Recognition of LSm8 by an antibody Fv

The site on U6 snRNA-associated Sm-like protein LSm8 posed a mixed chemical problem. Its strands displayed leucine and isoleucine side chains among charged neighbors, so a binder had to cover nonpolar surface while accommodating charges of both signs. Nothing was measured in a laboratory: all structures and outcomes here were computed predictions.

Target sequence: MSTALESYIHRTVAIVTSDGRMIVGTLKGFDQAINLILDESHERVFSSSQGVEQVVLGLYIVRGDNVAVIGEIDEETDSALDLGNIRAEPLNSVVH

Starting Fv: VH: QVQLVQSGAEVKKPGSSVKVSCKASGYTFTSYDMHWVRQAPGQGLEWMGIIELRGRKTYYNQRFKGRVTITADESTSTAYMELSSLRSEDTAVYYCAREDFRYLTMDYWGQGTLVTVSS VL: DIVMTQTPLSLSVTPGQPASISCRSSQSFPEDLDRMLRHWYLQKPGQSPQLLIYKLSSRASGVPDRFSGSGSGTDFTLKISRVEAEDVGVYYCMQVSFSQYTFGQGTKLEIK

Co-folded model of the target and the binder:
């Protein structure tokens, strides 16, 4: 886990939290419990009736016990998205 | 203007609980996280925990081992800290402090609430 | 857990003279991250703590330019170029880690 996360340092990642949030930001660091520090981060809020809302978070810690999924954002694909026109159901909480 | 106003001083017996309130005004309550920090007489600052108001997630200093519960009421813009199983060592001033998410700093502090635990 | 060691614990300064307070963390992170996570607070007598320096070296709003911060590795330092009577109080370094917020023990600054 920590070796795989080292390859994401300084890259734009998307984090899905166990409470159903999607956090996007630059990975600045992590620890052995997978606590994460993201810079220039925002939350993407999905709804079926409106475009994706981006809520600024800035320098943000995602606690390891709240991390469900970590993925790297493909900058080219992501920059081509029109978030204002995307409609999707809100994310559900992740239950283990 | 950002303001954090805490409940008044309390005197408690060992083994009881205390619940300190922190009412926020002058900003959007749910846009900022809230810390609790205490200071025993003549001692330094000790971080107790934080509540993320947008997820209602809470994180605690492990030194308190489940004796601390941090909650919030969005409708009244009020955060709470409850400390249970009080001991004389818990005599302290308890502060709430707002986190500036841009820098992870405590930019505004409440006035403090003295809790005295005496047998 | 991170331990923050502050030196000195007490400092008595003649007005107009410089002061220097050091903080050592038991753990360091990559330099860019350490810079972002290191702050200083001042608690004046009878008051709540207030933010003084954030992100290692940036002054909080209303803080005079006689206050400066610097550091590298495990060590960071607060300097006051010319101490004034209003600077009396207890200075705390603070470092954010991934799982906790840790204050130093505090340095009491007094006027001689």

Numbering runs sequentially along each chain. Binder residues are marked heavy or light, and all others belong to the target. Initially, heavy Leu104 lay against Leu59 and Ile61, while light Phe98 covered Gly29 to Asp31 and Asn35 to Ile37. Salt bridges joined heavy Glu52 to Arg21 and light Asp32 to Lys28. Each step was made from, and compared with, the best design so far, called the baseline.

1. Heavy F101Y with light M36K/S97G left predicted binding about unchanged, and the baseline stood. Heavy Tyr101 still lay against Val56 and Leu57 but lost the backbone hydrogen bond to Leu59. Light Lys36 traded packing against Asp39 and Leu59 for a salt bridge to Asp39, so gains and losses may have cancelled.

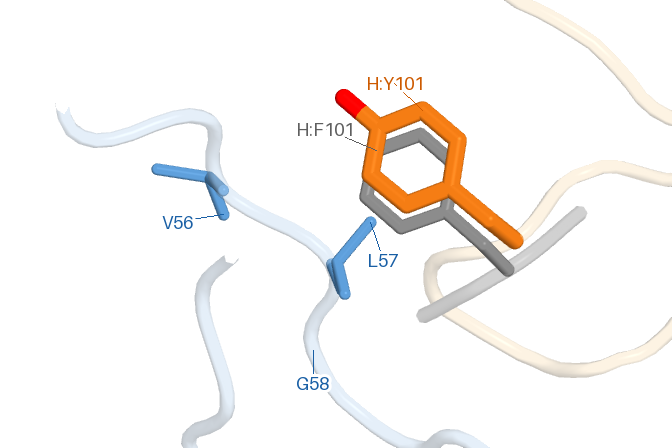
Heavy F101Y beside Val56, Leu57 and Gly58, with the old side chain gray, the new one orange and target residues blue. The close-ups each come from a single predicted structure, whose polar contacts are dashed; the description keeps to bonds found in a majority of the models.

2. Light S99T raised predicted affinity and entered the baseline. Serine had only grazed Asn35 and Arg63, whereas threonine packed against Arg63 and made a backbone hydrogen bond to it. The branched side chain may have steadied the loop, outweighing the loss of packing between light Leu37 and Ile37.

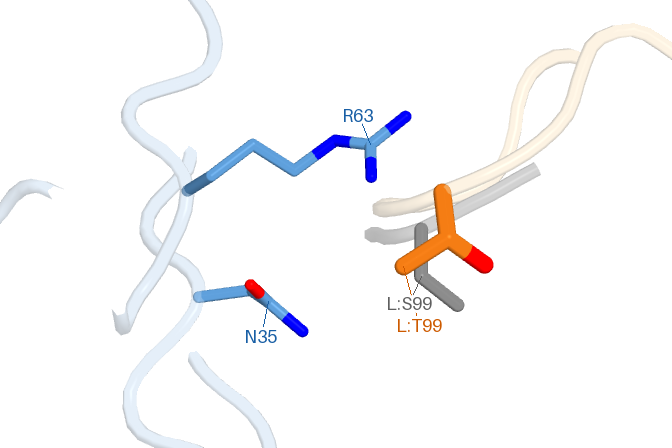
Light S99T beside Asn35 and Arg63.

3. Heavy E52A/R56S with light T99K was computed to be strongly unfavorable. No reliable binding geometry emerged. The swaps removed both the carboxylate that had engaged Arg21 and Tyr60 and the threonine against Arg63, so no single cause could be assigned.

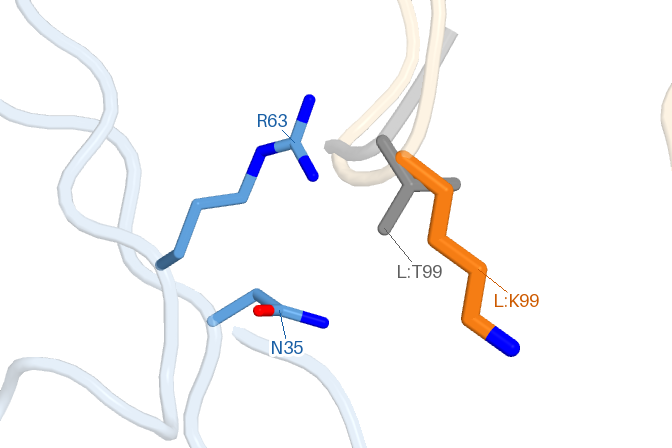
Light T99K beside Asn35 and Arg63.

4. With heavy R56S and light F98L/T99K, predicted affinity fell sharply. Light Leu98 packed only against Asn35 and Ile61, and light Lys99 no longer held Arg63. These losses probably outweighed gains elsewhere, including a salt bridge from heavy Lys57 to Asp19.

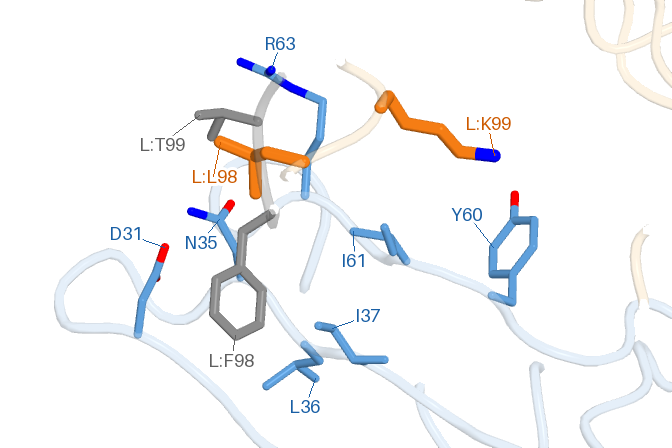
Light F98L/T99K with Asp31, Asn35, Ile37, Ile61 and Arg63.

5. The heavy Y59K variant was predicted to bind far more weakly. Tyrosine had rested against Arg63, while lysine paired with Asp39 in a different binding orientation. Placing a cation where a ring had met arginine plausibly disfavored the original arrangement.

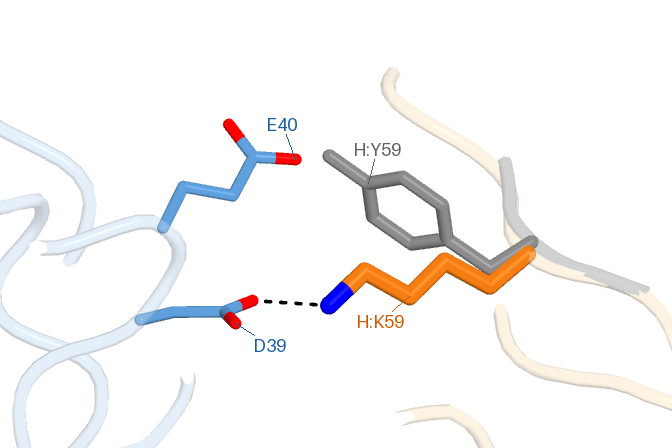
Heavy Y59K near Asp39 and Glu40, with the old binder laid onto the new pose.

6. Heavy Y59H/Y103I with light F98N greatly reduced predicted binding. The Fv again shifted, with light Asn98 hydrogen-bonding to the Leu59 backbone and heavy His59 just reaching Glu40. Loss of aromatic packing at Arg63 and around Ile37 was a likely cause, though the swaps were not separated.

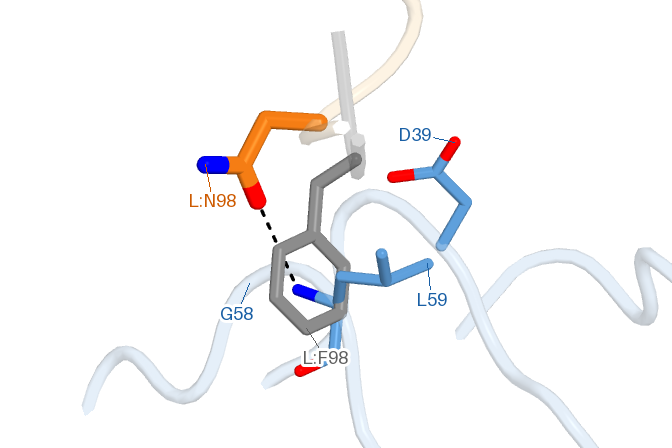
Light F98N near Asp39, Gly58 and Leu59, with the old binder laid onto the new pose.

7. The predicted effect of light L37K was strongly negative. Leucine had only brushed Ile37 and Leu59 in this baseline, yet the lysine variant could not be placed with confidence. The cost of bringing a charge beside those nonpolar groups may explain what lost contact alone could not.

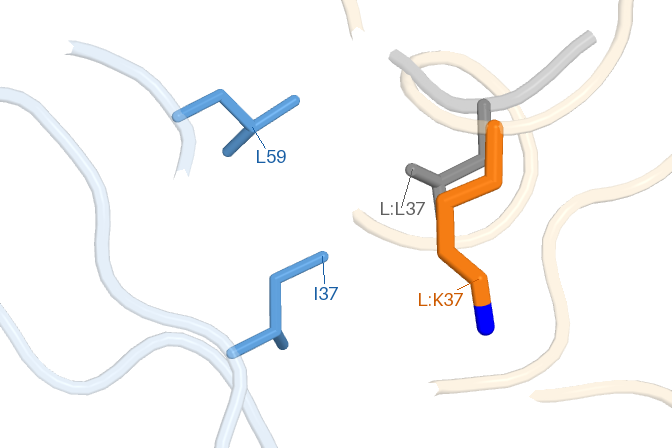
Light L37K beside Ile37 and Leu59.

8. Heavy F101P with light P30S/D32E improved predicted binding, and all three swaps were carried forward. Heavy Pro101 gave up packing against Val56 and Leu57 but kept the backbone bond to Leu59. The longer light Glu32 retained the Lys28 salt bridge, packed against that lysine and hydrogen-bonded to His10. Light Ser30 made no lasting contact. Added reach or a stiffer loop could have contributed.

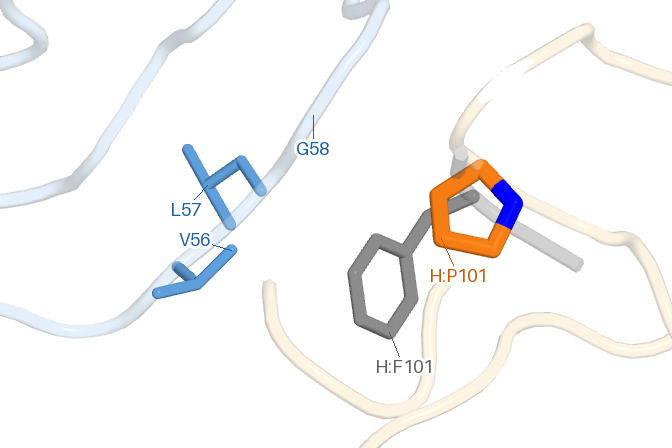
Heavy F101P beside Val56, Leu57 and Gly58.

9. After light D34N, predicted binding was essentially unchanged, and the swap was not kept. Neither side chain engaged the target persistently, suggesting that this charge mattered little.

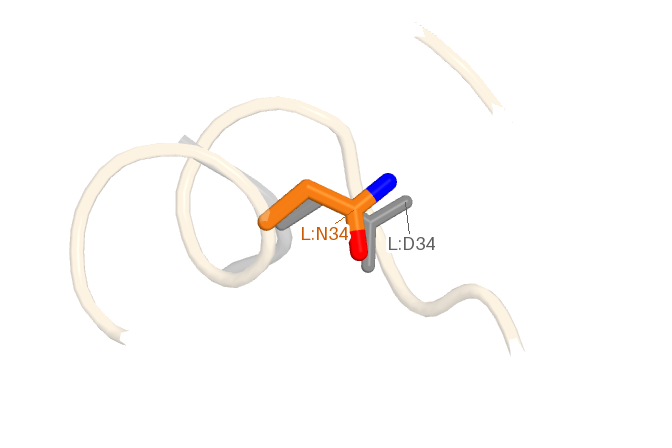
Light D34N, with no target residue close enough to draw.

10. Light T99R lowered predicted affinity. Threonine's packing and backbone bond with Arg63 gave way to glancing contacts with Ala33, Asn35 and Arg63. A long cationic side chain probably fitted poorly beside the target's own arginine.

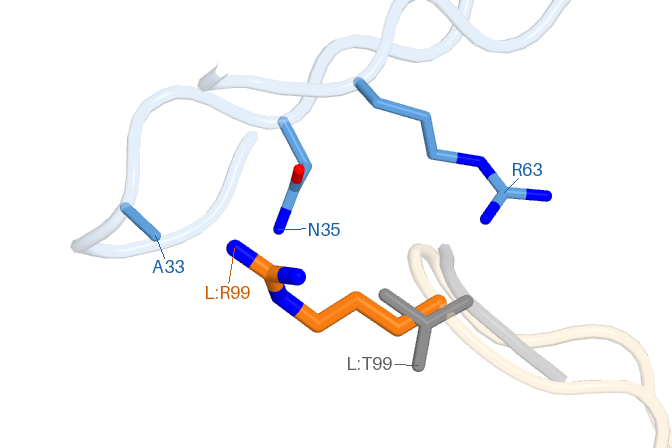
Light T99R beside Ala33, Asn35 and Arg63.

11. Light L56V was computed to be roughly neutral, leaving the baseline in place. Neither leucine nor the shorter valine made a stable contact with the target.

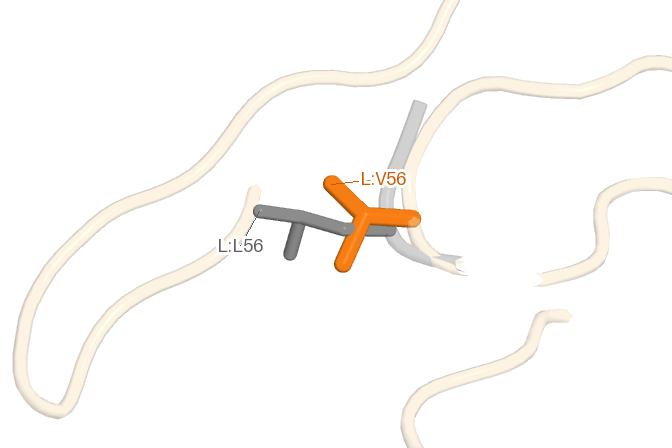
Light L56V, with no target residue close enough to draw.

12. Predicted affinity held about level with heavy L104I, which was not adopted. Both isomers packed against Leu59 and Ile61, so this nonpolar patch appeared to tolerate either branching pattern.

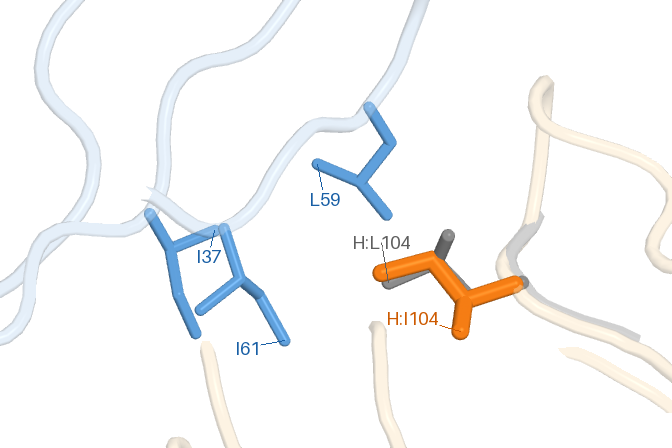
Heavy L104I beside Ile37, Leu59 and Ile61.

13. Heavy L104E with light L33N/L37T made predicted affinity fall steeply, and no dependable complex was obtained. The three leucines had together covered Leu59, Ile61, Ile37 and Lys28. Polar replacements would presumably have paid to shed water against this largely nonpolar surface, though their individual shares remained unknown.

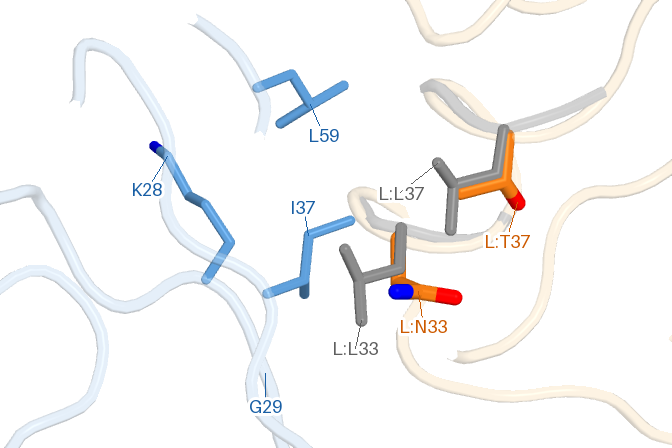
Light L33N/L37T near Lys28, Ile37 and Leu59, with the variant laid onto the earlier pose.

14. With light F98S, the Fv was predicted to bind more weakly. Serine hydrogen-bonded to Asp31, made a backbone bond to Arg63 and still touched Asn35, but the ring's broad coverage was gone, as was the packing of light Thr99 against Arg63. Polar contacts apparently could not replace the buried surface.

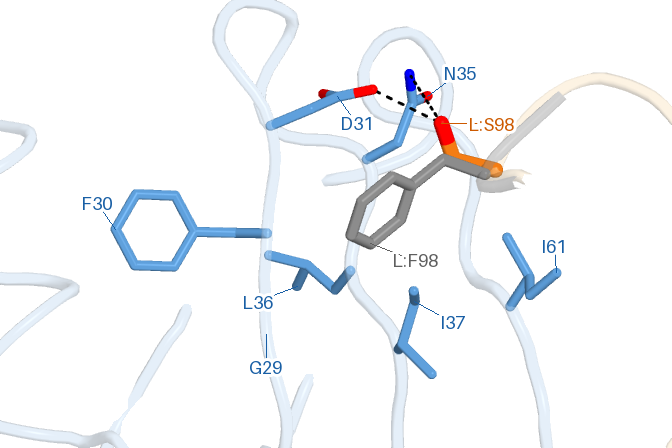
Light F98S with Gly29, Phe30, Asp31, Asn35, Leu36 and Ile37.

15. Heavy R54V/G55D/P101K was computed to be unfavorable. Heavy Val54 met Arg21, where arginine had met Leu57, and heavy Asp55 brought negative charge close to Asp19. Heavy Lys101 kept the Leu59 backbone bond and added packing against Tyr60, but heavy Glu52 lost its own packing there and light Thr99 released Arg63. Repulsion and these indirect losses were both plausible causes.

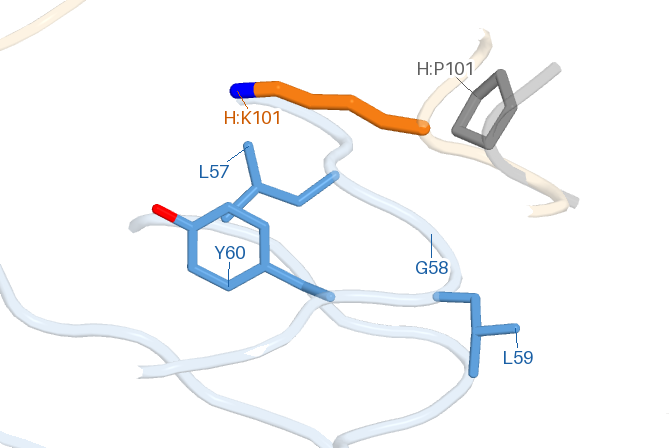
Heavy P101K beside Leu57, Gly58, Leu59 and Tyr60.

16. Heavy E99N had a positive predicted effect and joined the baseline. Neither residue touched the target consistently, so the contacts did not explain the gain. Removing the charge might have altered the loop's shape or electrostatics.

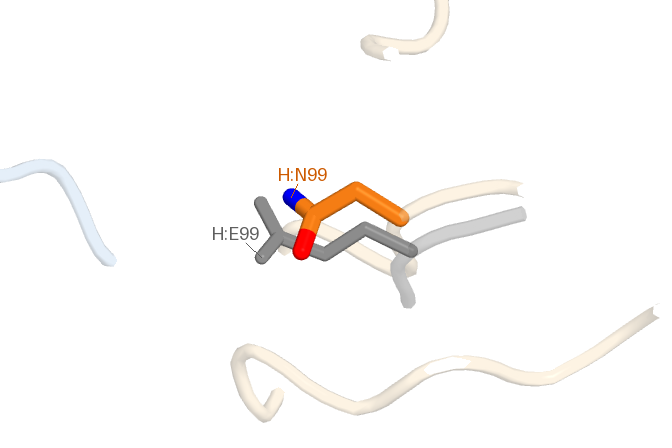
Heavy E99N, with no target residue close enough to draw.

17. Predicted binding was severely reduced by heavy E52Y/R54W/Y103R, and the Fv's placement became uncertain. As in step 3, the acidic partner of Arg21 and Tyr60 was removed alongside other swaps. Two bulky rings may also have crowded the region near Val55.

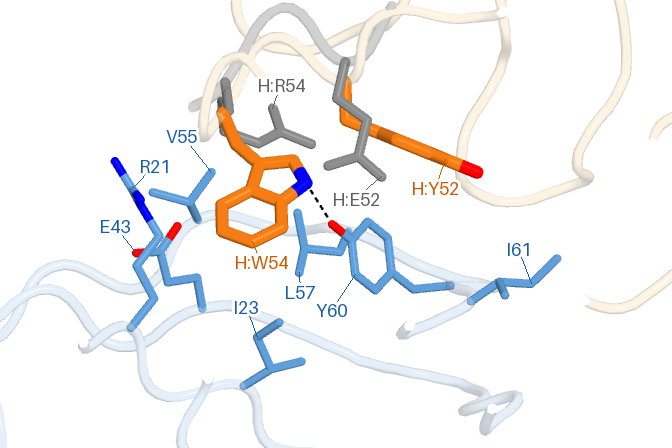
Heavy E52Y/R54W with Arg21, Val55, Leu57 and Tyr60.

18. Heavy L104Y with light V96L/S97R was computed to be highly unfavorable. Heavy Tyr104 extended its packing to Tyr60 and bonded to the Ile61 backbone, and light Leu96 also packed against Ile61, while light Arg97 found no steady partner. However, light Leu37 left Ile37, and light Phe98 and light Thr99 lost their backbone bonds to Arg63. The added bulk may have displaced the light chain.

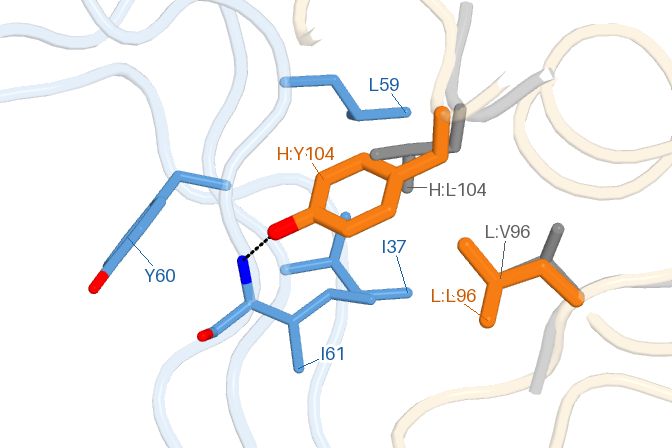
Heavy L104Y and light V96L with Ile37, Leu59, Tyr60 and Ile61.

The best design was the baseline reached in step 16, carrying heavy E99N/F101P and light P30S/D32E/S99T. Its interface was modelled with confidence, and it was predicted to bind far more tightly than the starting Fv.

Final Fv: VH: QVQLVQSGAEVKKPGSSVKVSCKASGYTFTSYDMHWVRQAPGQGLEWMGIIELRGRKTYYNQRFKGRVTITADESTSTAYMELSSLRSEDTAVYYCARNDPRYLTMDYWGQGTLVTVSS VL: DIVMTQTPLSLSVTPGQPASISCRSSQSFSEELDRMLRHWYLQKPGQSPQLLIYKLSSRASGVPDRFSGSGSGTDFTLKISRVEAEDVGVYYCMQVSFTQYTFGQGTKLEIK

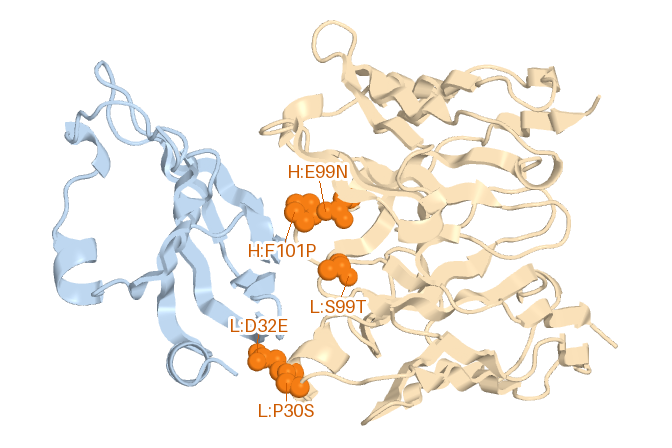
The whole final complex, with the target pale blue, the binder pale orange and side chains that differ from the start as orange spheres.

Overall, the predictions favored nonpolar cover over Ile37, Leu59 and Ile61: phenylalanine at light 98, leucine at light 37, and leucine or isoleucine at heavy 104. Around Arg63 they favored tyrosine at heavy 59 and compact threonine at light 99. Asparagine was preferred to glutamate at heavy 99, without direct contact. Glutamates at heavy 52 and light 32, facing Arg21 and Lys28, also belonged to the favored pattern, as did leucine at light 33 and proline at heavy 101, but these were tested only in combined swaps. The predictions disfavored cations near Arg63, charge against the nonpolar patch and loss of the ring at light 98. Less certainly, they also disfavored an acid near Asp19 and extra bulk around Ile61.